Mutational analysis of a nanobody against a Cupriavidus response regulator receiver

Target, a Cupriavidus response regulator receiver (possibly one domain of the protein): MSHRTQLHDLTVYILEHAGPIRTRQLRLLKAVTGMQVVGAGTDAEADLPVLEALRPDIVLVGLRTGQSLRHVRLLTVKLPESTLIVLSNSGSALMRKACLRAGGSYCFDKTLEVDKLRTALLEISGTAPRSSEP

Starting nanobody: QVQLVESGGGLVQAGGSLRLSCAASGSDFSLYWMGWYRQAPGKQRDFLAVIIDSGKTNYADSVKGRFTISRDNAKNTAYLQMNSLKVEDTAVYYCAARLSSRRRDIYWGQGTQVTVSS

Modelled complex:
Amino acid sequence: MSHRTQLHDLTVYILEHAGPIRTRQLRLLKAVTGMQVVGAGTDAEADLPVLEALRPDIVLVGLRTGQSLRHVRLLTVKLPESTLIVLSNSGSALMRKACLRAGGSYCFDKTLEVDKLRTALLEISGTAPRSSEP
Amino acid sequence: QVQLVESGGGLVQAGGSLRLSCAASGSDFSLYWMGWYRQAPGKQRDFLAVIIDSGKTNYADSVKGRFTISRDNAKNTAYLQMNSLKVEDTAVYYCAARLSSRRRDIYWGQGTQVTVSS
Repeated sequence: MSHRTQLHDLTVYILEHAGPIRTRQLRLLKAVTGMQVVGAGTDAEADLPVLEALRPDIVLVGLRTGQSLRHVRLLTVKLPESTLIVLSNSGSALMRKACLRAGGSYCFDKTLEVDKLRTALLEISGTAPRSSEP
Repeated sequence: QVQLVESGGGLVQAGGSLRLSCAASGSDFSLYWMGWYRQAPGKQRDFLAVIIDSGKTNYADSVKGRFTISRDNAKNTAYLQMNSLKVEDTAVYYCAARLSSRRRDIYWGQGTQVTVSS
């Protein structure tokens, strides 16, 4: 194997409609060792061709207030290898259960639970397999 | 294995334009997605743009509308056309590539300096 099979960053794609929140998420990801952003956008369906080609390890799926979980279900089917971190404007137990049932691996309030998001990213980074994954 | 060499960096006046090139060798370029990143002194590396093997693109908000990524598979080269340059665009610019069939194993070029003067 070549030198490129050494430890490499996990890849992250961000889907977040609100510009300031997306900027904050980008700043957070830059601070986490072992993460490399490979794309950002606002709409899972519009970005699907790029998402399917990139096959990121992690997708941050930002939901607008009142948005259905249809995009979480779509990404679960289309990106079965990706860890989906769902970020919503609601911290309710009902929302958390619905996100997880739709296929999200994690579900956090995008403004009130930034520390939990950071912890989850660090945990994922610390347990990630070495690069060379087919 | 793919090797990447950036070129086209330099000093440019604010409001000006610059075109970066990323020449790829050692592998079939058409099998890769390509990306551009930049890193300013004291800052972390920023994602700018990606172009996948089909030619579809994605851009960071900070450069959307000003920068255009493209590729020429016949020349094994990716490009970043940068228009309406700002002093804030001053950075080392890096080309990146990964086999479309892989999830990781990103290859990086050496970087090319872009300096935008006011």

The site spans target strand residues around Q36 and V37, a helix carrying V50, A53 and L54, and the following R55–D57 loop. The nanobody's framework meets the strand, CDR1 and CDR2 cover the helix, and CDR3 reaches the loop. Numbering is sequential along each chain and follows no antibody scheme. All structures and binding effects here are computed, not measured. Each variant is compared with the parent sequence, the best design up to that point.

With I106A, predicted binding drops sharply. In the parent sequence this CDR3 isoleucine rests against target Q36, whereas the alanine variant has no reliable pose. The lost bulk may have helped seat the loop.

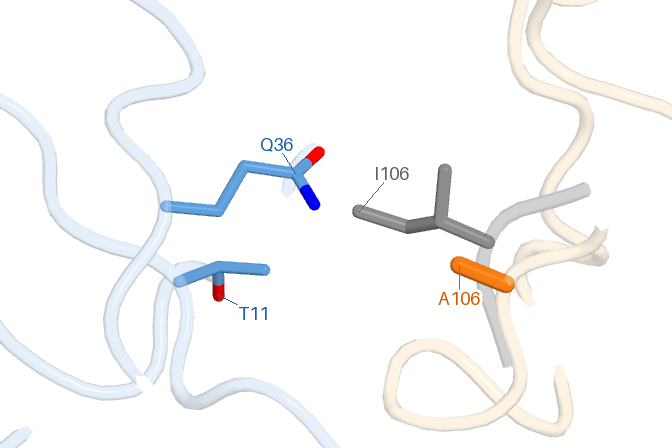
I106A near target T11 and Q36, with the old side chain in gray, the new one in orange and target residues in blue. Each close-up shows one of several predicted models, with close polar atoms joined by dashes; the text counts only contacts that most of the models share.

Checked in silico, I52L with T57P and R98F looks like a large downgrade. Binder I52 originally contacts target V50, A53 and L54, binder T57 grazes target V50, and binder R98 hydrogen-bonds to the target L54 backbone. No dependable complex emerges, and the mutations cannot be judged separately.

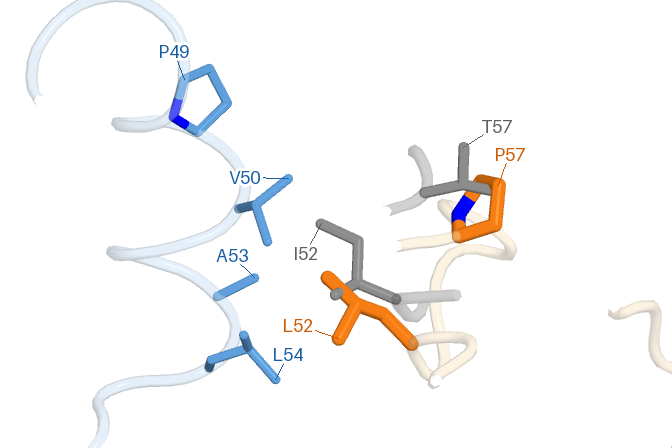
I52L and T57P beside target P49, V50, A53 and L54.

Versus the parent sequence, the variant with R98W, R103H and I106L is probably a much weaker binder. Besides altering positions 98 and 106, it removes binder R103, which forms a salt bridge with target D57 and hydrogen bonds to the target backbone at R55, P56 and E81. Losing these could matter, but the pose is too uncertain to assign a cause.

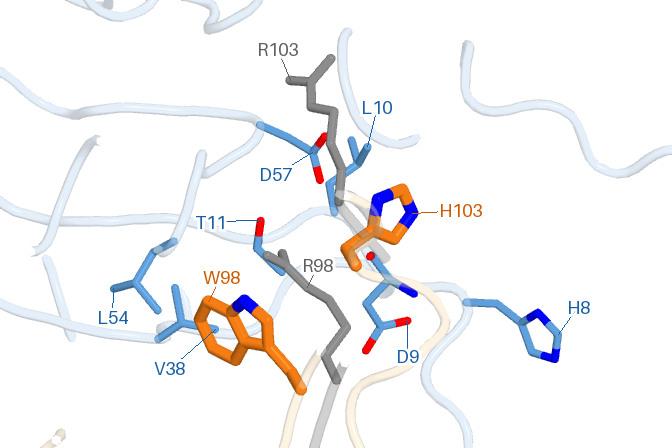
R103H and R98W near target T11, V38, L54 and D57.

For S100G with Y107I, modelled binding falls steeply, again without a reliable pose. Binder S100 only brushes target A53 and R55, and binder Y107 has no stable target contact, so the contacts do not explain the result. An altered CDR3 conformation is one possibility.

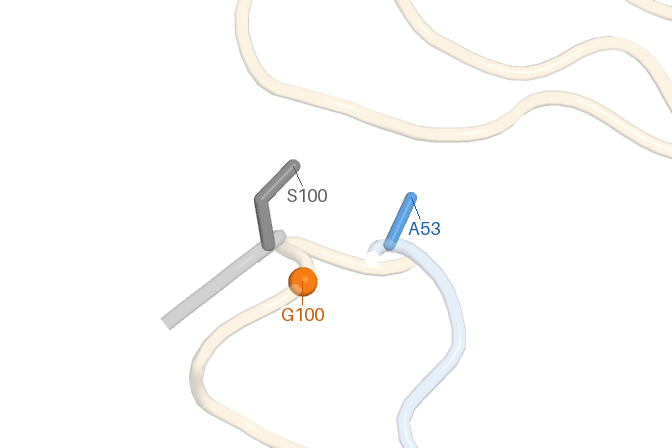
S100G next to target A53.

In silico, S101N looks like an upgrade. The serine's backbone bonds to target R55, while the asparagine makes a backbone-to-backbone hydrogen bond with target A53. The pose shifts: binder S100 settles against target A53, binder I52 trades target L54 for P49, and binder W33 and Y37 lose contacts with the strand. The benefit may come from this repositioning, and S101N is carried forward.

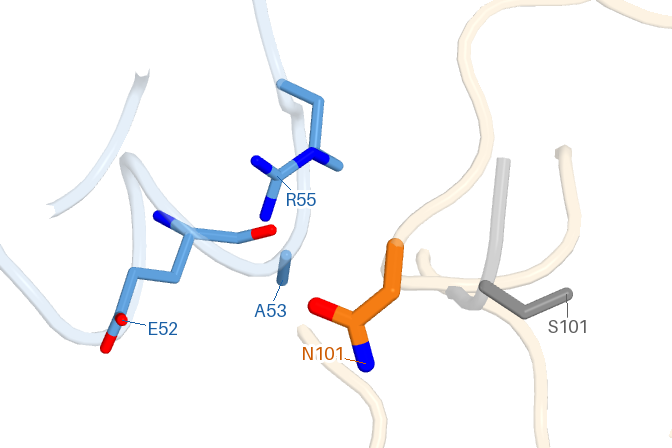
S101N near target E52, A53 and R55, with the old binder overlaid on the new pose.

The N101E variant is expected to bind far more weakly than the new parent sequence. The backbone bond returns from target A53 to R55, and binder S100 loses its packing on A53. Binder R104 nevertheless gains a salt bridge with target D57, so the contacts leave the size of the loss unexplained.

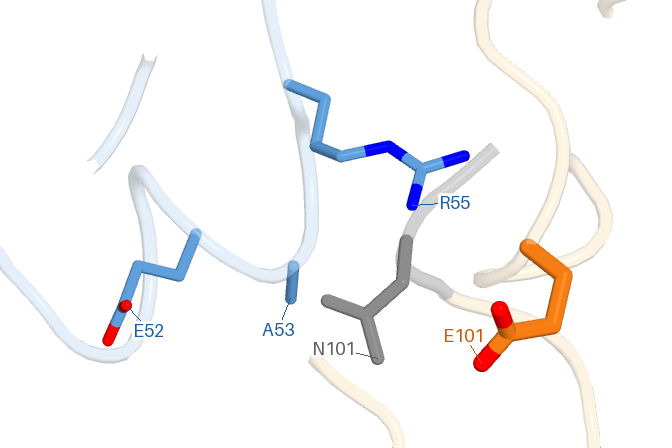
N101E near target E52, A53 and R55.

With R98Q and N101D together, predicted binding rises. Both residues give up their hydrogen bonds to the target helix backbone, leaving binder Q98 just within reach of target T11 and binder D101 of target R55. Meanwhile binder W33, Y37 and I52 recover their contacts with target V38, V37 and L54, respectively. Neither mutation can be credited alone, although acidity at 101 is evidently tolerable in this combination. Both are retained.

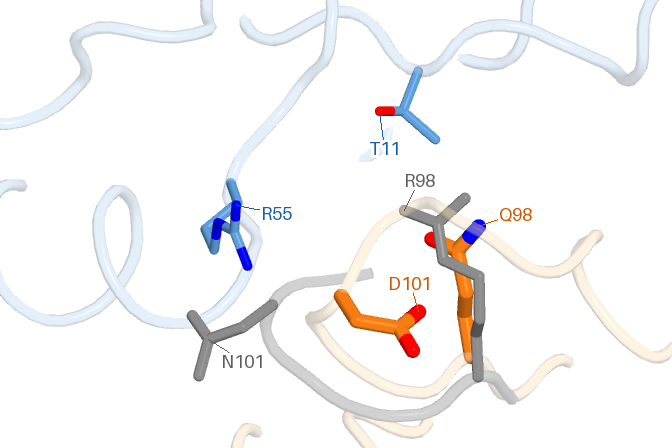
N101D and R98Q near target R55 and T11, with the old binder overlaid on the new pose.

Computationally, I52S looks like a downgrade. The isoleucine covers target V50, A53 and L54, but serine scarcely reaches A53, and CDR3 contacts with target E81 and H8 also lapse. A small polar side chain probably leaves this hydrophobic patch poorly covered.

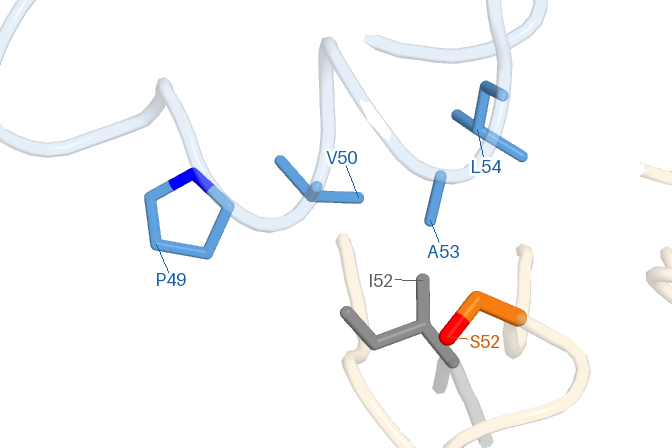
I52S against target P49, V50, A53 and L54.

Versus the parent sequence, I52D with Y59L probably binds much more weakly, and no credible pose is found. Aspartate would bring a charge to the same hydrophobic patch, whereas binder Y59 only skims target A40. I52D is the likelier cause, though it is not isolated.

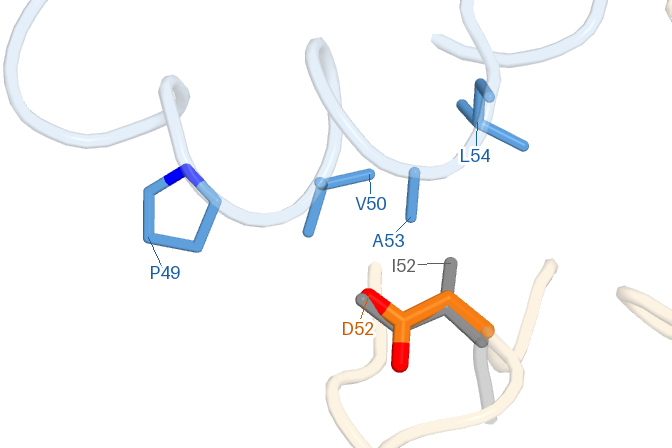
I52D near target P49, V50, A53 and L54, with the variant overlaid on the earlier design's pose.

For W33H, modelled binding goes up. The CDR1 tryptophan lies against target V38 and L54, whereas histidine contacts A53 and L54 and hydrogen-bonds to the A53 backbone. The pose shifts, and binder V50 and Q98 both engage target L54, although binder Y37 and R102 lose polar contacts. The smaller ring may suit the helix end, where backbone carbonyls are free to accept hydrogen bonds. W33H joins the parent sequence.

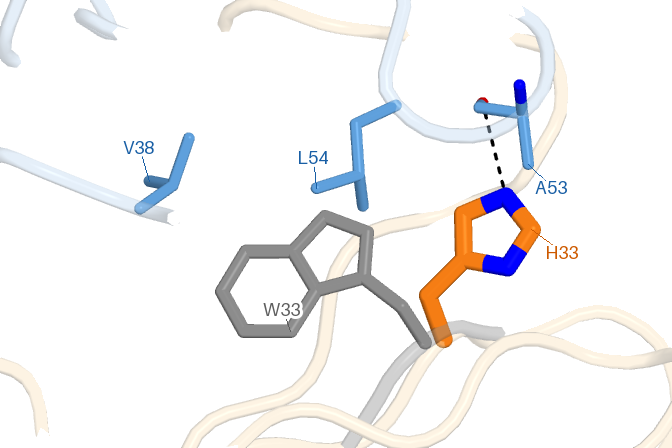
W33H beside target V38, A53 and L54.

In silico, I106R looks roughly neutral. The isoleucine now rests on target T11, while arginine makes only glancing contact with target Q6, T11 and V38, and binder D105 loses its hydrogen bond to target H8. Given the earlier alanine result, size may matter more than hydrophobicity here, though the backgrounds differ. The mutation is not retained.

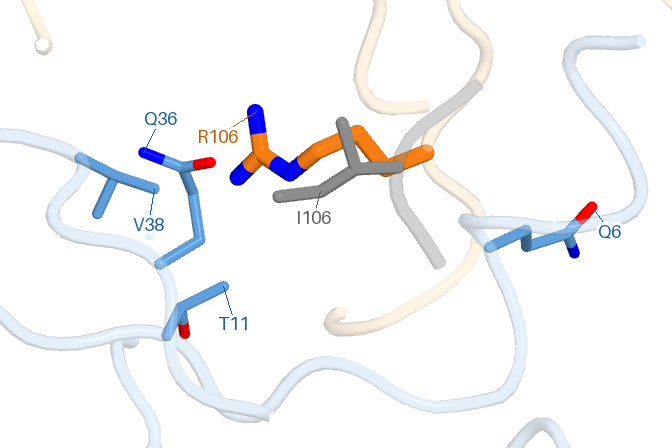
I106R near target Q6, T11, Q36 and V38.

The variant combining K56R, D105E and I106L is predicted to be a stronger binder than the parent sequence. Binder position 56 stays against target P49, position 105 keeps its packing on target H8 without the hydrogen bond, and L106 reaches target Q36 as well as T11. Binder R103 and R104 also gain contacts at target R55 and P56. These conservative changes may jointly improve the fit, and all three are carried forward.

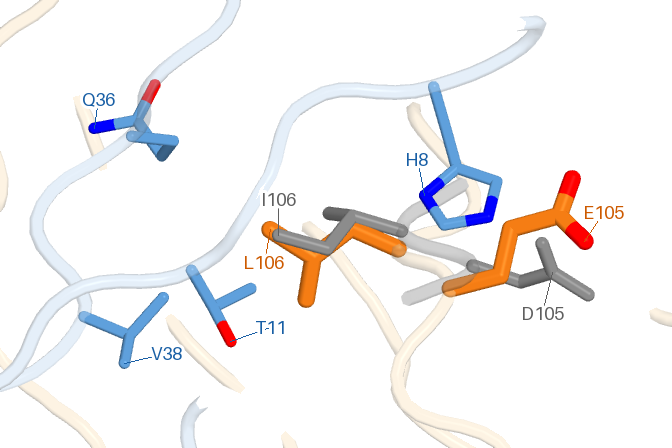
I106L and D105E near target H8, T11, Q36 and V38.

With I52L alone, predicted binding is about unchanged. Leucine covers target V50, A53 and L54 just as isoleucine does, suggesting that either aliphatic shape serves. New contacts from binder R56 and E105 bring no evident benefit, and I52 stays.

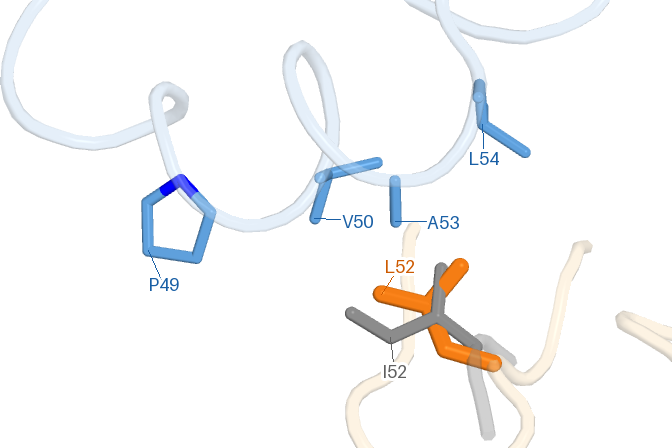
I52L against target P49, V50, A53 and L54.

Checked computationally, R103H with R104L and E105M looks like a major downgrade. Binder R104 forms salt bridges with target D57 and E81 and hydrogen-bonds to the target R55 backbone, but leucine merely rests on D57. Binder positions 101 and 103 lose their backbone bonds to target R55, while M105 still contacts target H8. Removing two arginines beside acidic target residues plausibly contributes.

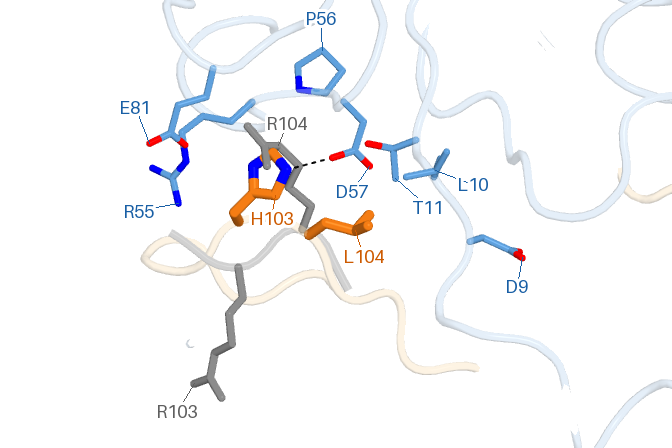
R104L and R103H near target R55, P56, D57 and E81.

Versus the parent sequence, the variant with R56L, N58R and R104L is probably a far weaker binder. Binder L56 contacts target P49 and V50, and binder R58 exchanges hydrogen bonds with target Y13 and A40 for one to the A46 backbone and a salt bridge with D47. Binder L104 has no lasting target contact, and binder D101 and R103 release target R55. The CDR2 gains apparently do not offset these losses.

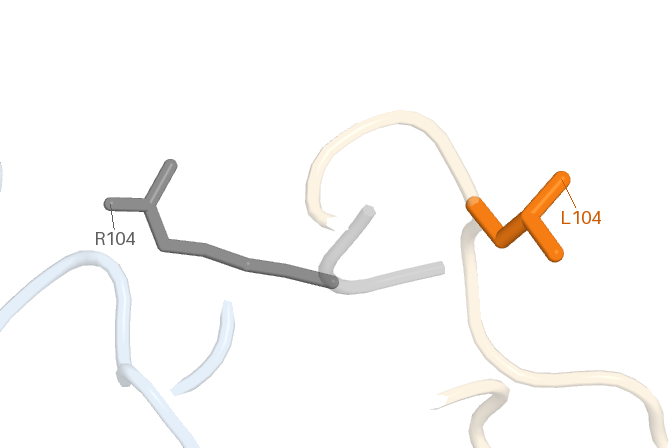
R104L, with the old binder overlaid on the new pose and no target residue near enough to draw.

For H33W with I52D, computed binding falls sharply and no reliable pose remains. Reverting binder H33 removes the side chain that bonds to the target A53 backbone, while D52 replaces hydrophobic cover on target V50, A53 and L54 with a charge. Both mutations affect the same helix, and their shares are unresolved.

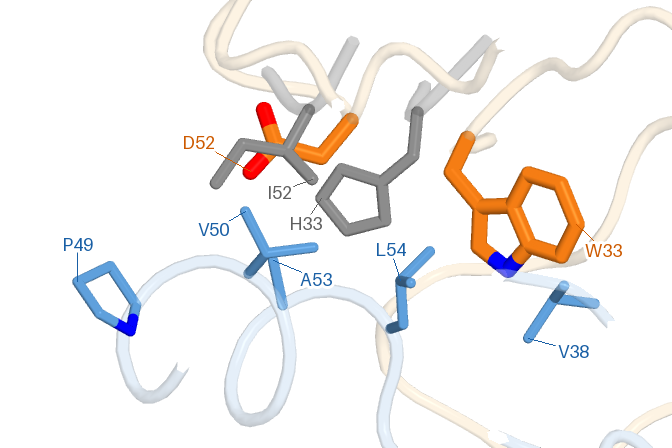
I52D and H33W near target V38, V50, A53 and L54.

In silico, R104L on its own looks like a downgrade. Leucine only grazes target R4 and D57, forfeiting the salt bridges with D57 and E81, and binder R103 loses its bond to target R55. This supports a role for the arginine's charge. The loss is smaller than in either combination containing R104L, implying that the accompanying mutations also carry a cost.

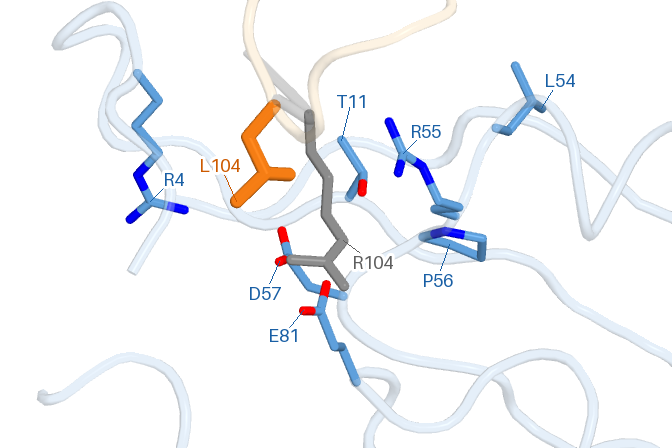
R104L near target R4, R55, P56, D57 and E81.

The S100D variant is expected to bind about as well as the parent sequence. A backbone hydrogen bond to target R55 gives way to a salt bridge with it. However, binder R104 now lies close to the like-charged R55, and binder R103 loses its bond there, so the effects may cancel. S100 is kept.

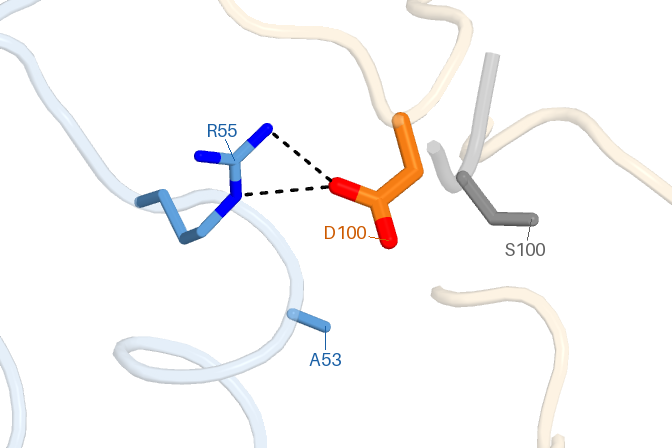
S100D near target A53 and R55.

The best design overall carries W33H, K56R, R98Q, S101D, D105E and I106L. It is predicted to bind far better than the starting nanobody, with a confidently modelled interface.

Final nanobody: QVQLVESGGGLVQAGGSLRLSCAASGSDFSLYHMGWYRQAPGKQRDFLAVIIDSGRTNYADSVKGRFTISRDNAKNTAYLQMNSLKVEDTAVYYCAAQLSDRRRELYWGQGTQVTVSS

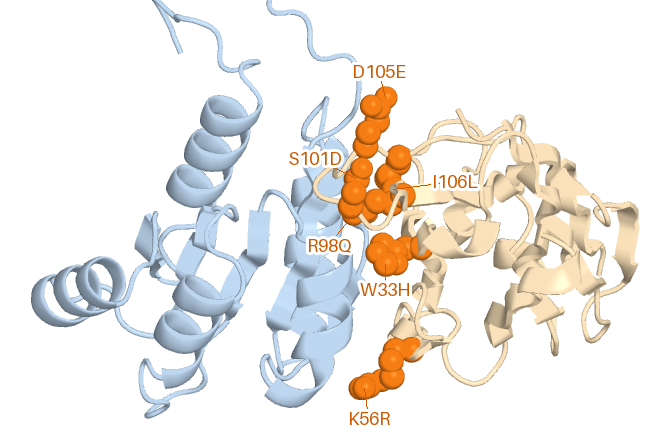
The final complex, with the target in pale blue, the binder in pale orange and side chains that differ from the start as orange spheres.

Against this target, the predictions favor isoleucine or leucine at binder position 52 to cover target V50, A53 and L54, and histidine over tryptophan at 33 to bond to the helix backbone. They favor arginine at binder 104 for target D57 and E81, with the neighboring CDR3 backbone bonded to target R55, and a sizable side chain at binder 106 near target T11 and Q36. Binder Q44 and D46 (at target K30), F47 (at V37–G39), N58 (at Y13 and A40) and D61 (at R22) also carry the modelled interface, though none is tested alone. The predictions disfavor serine and probably aspartate at binder 52, glutamate at 101, leucine at 104 and alanine at 106, and they show that a new salt bridge need not help when nearby contacts are lost.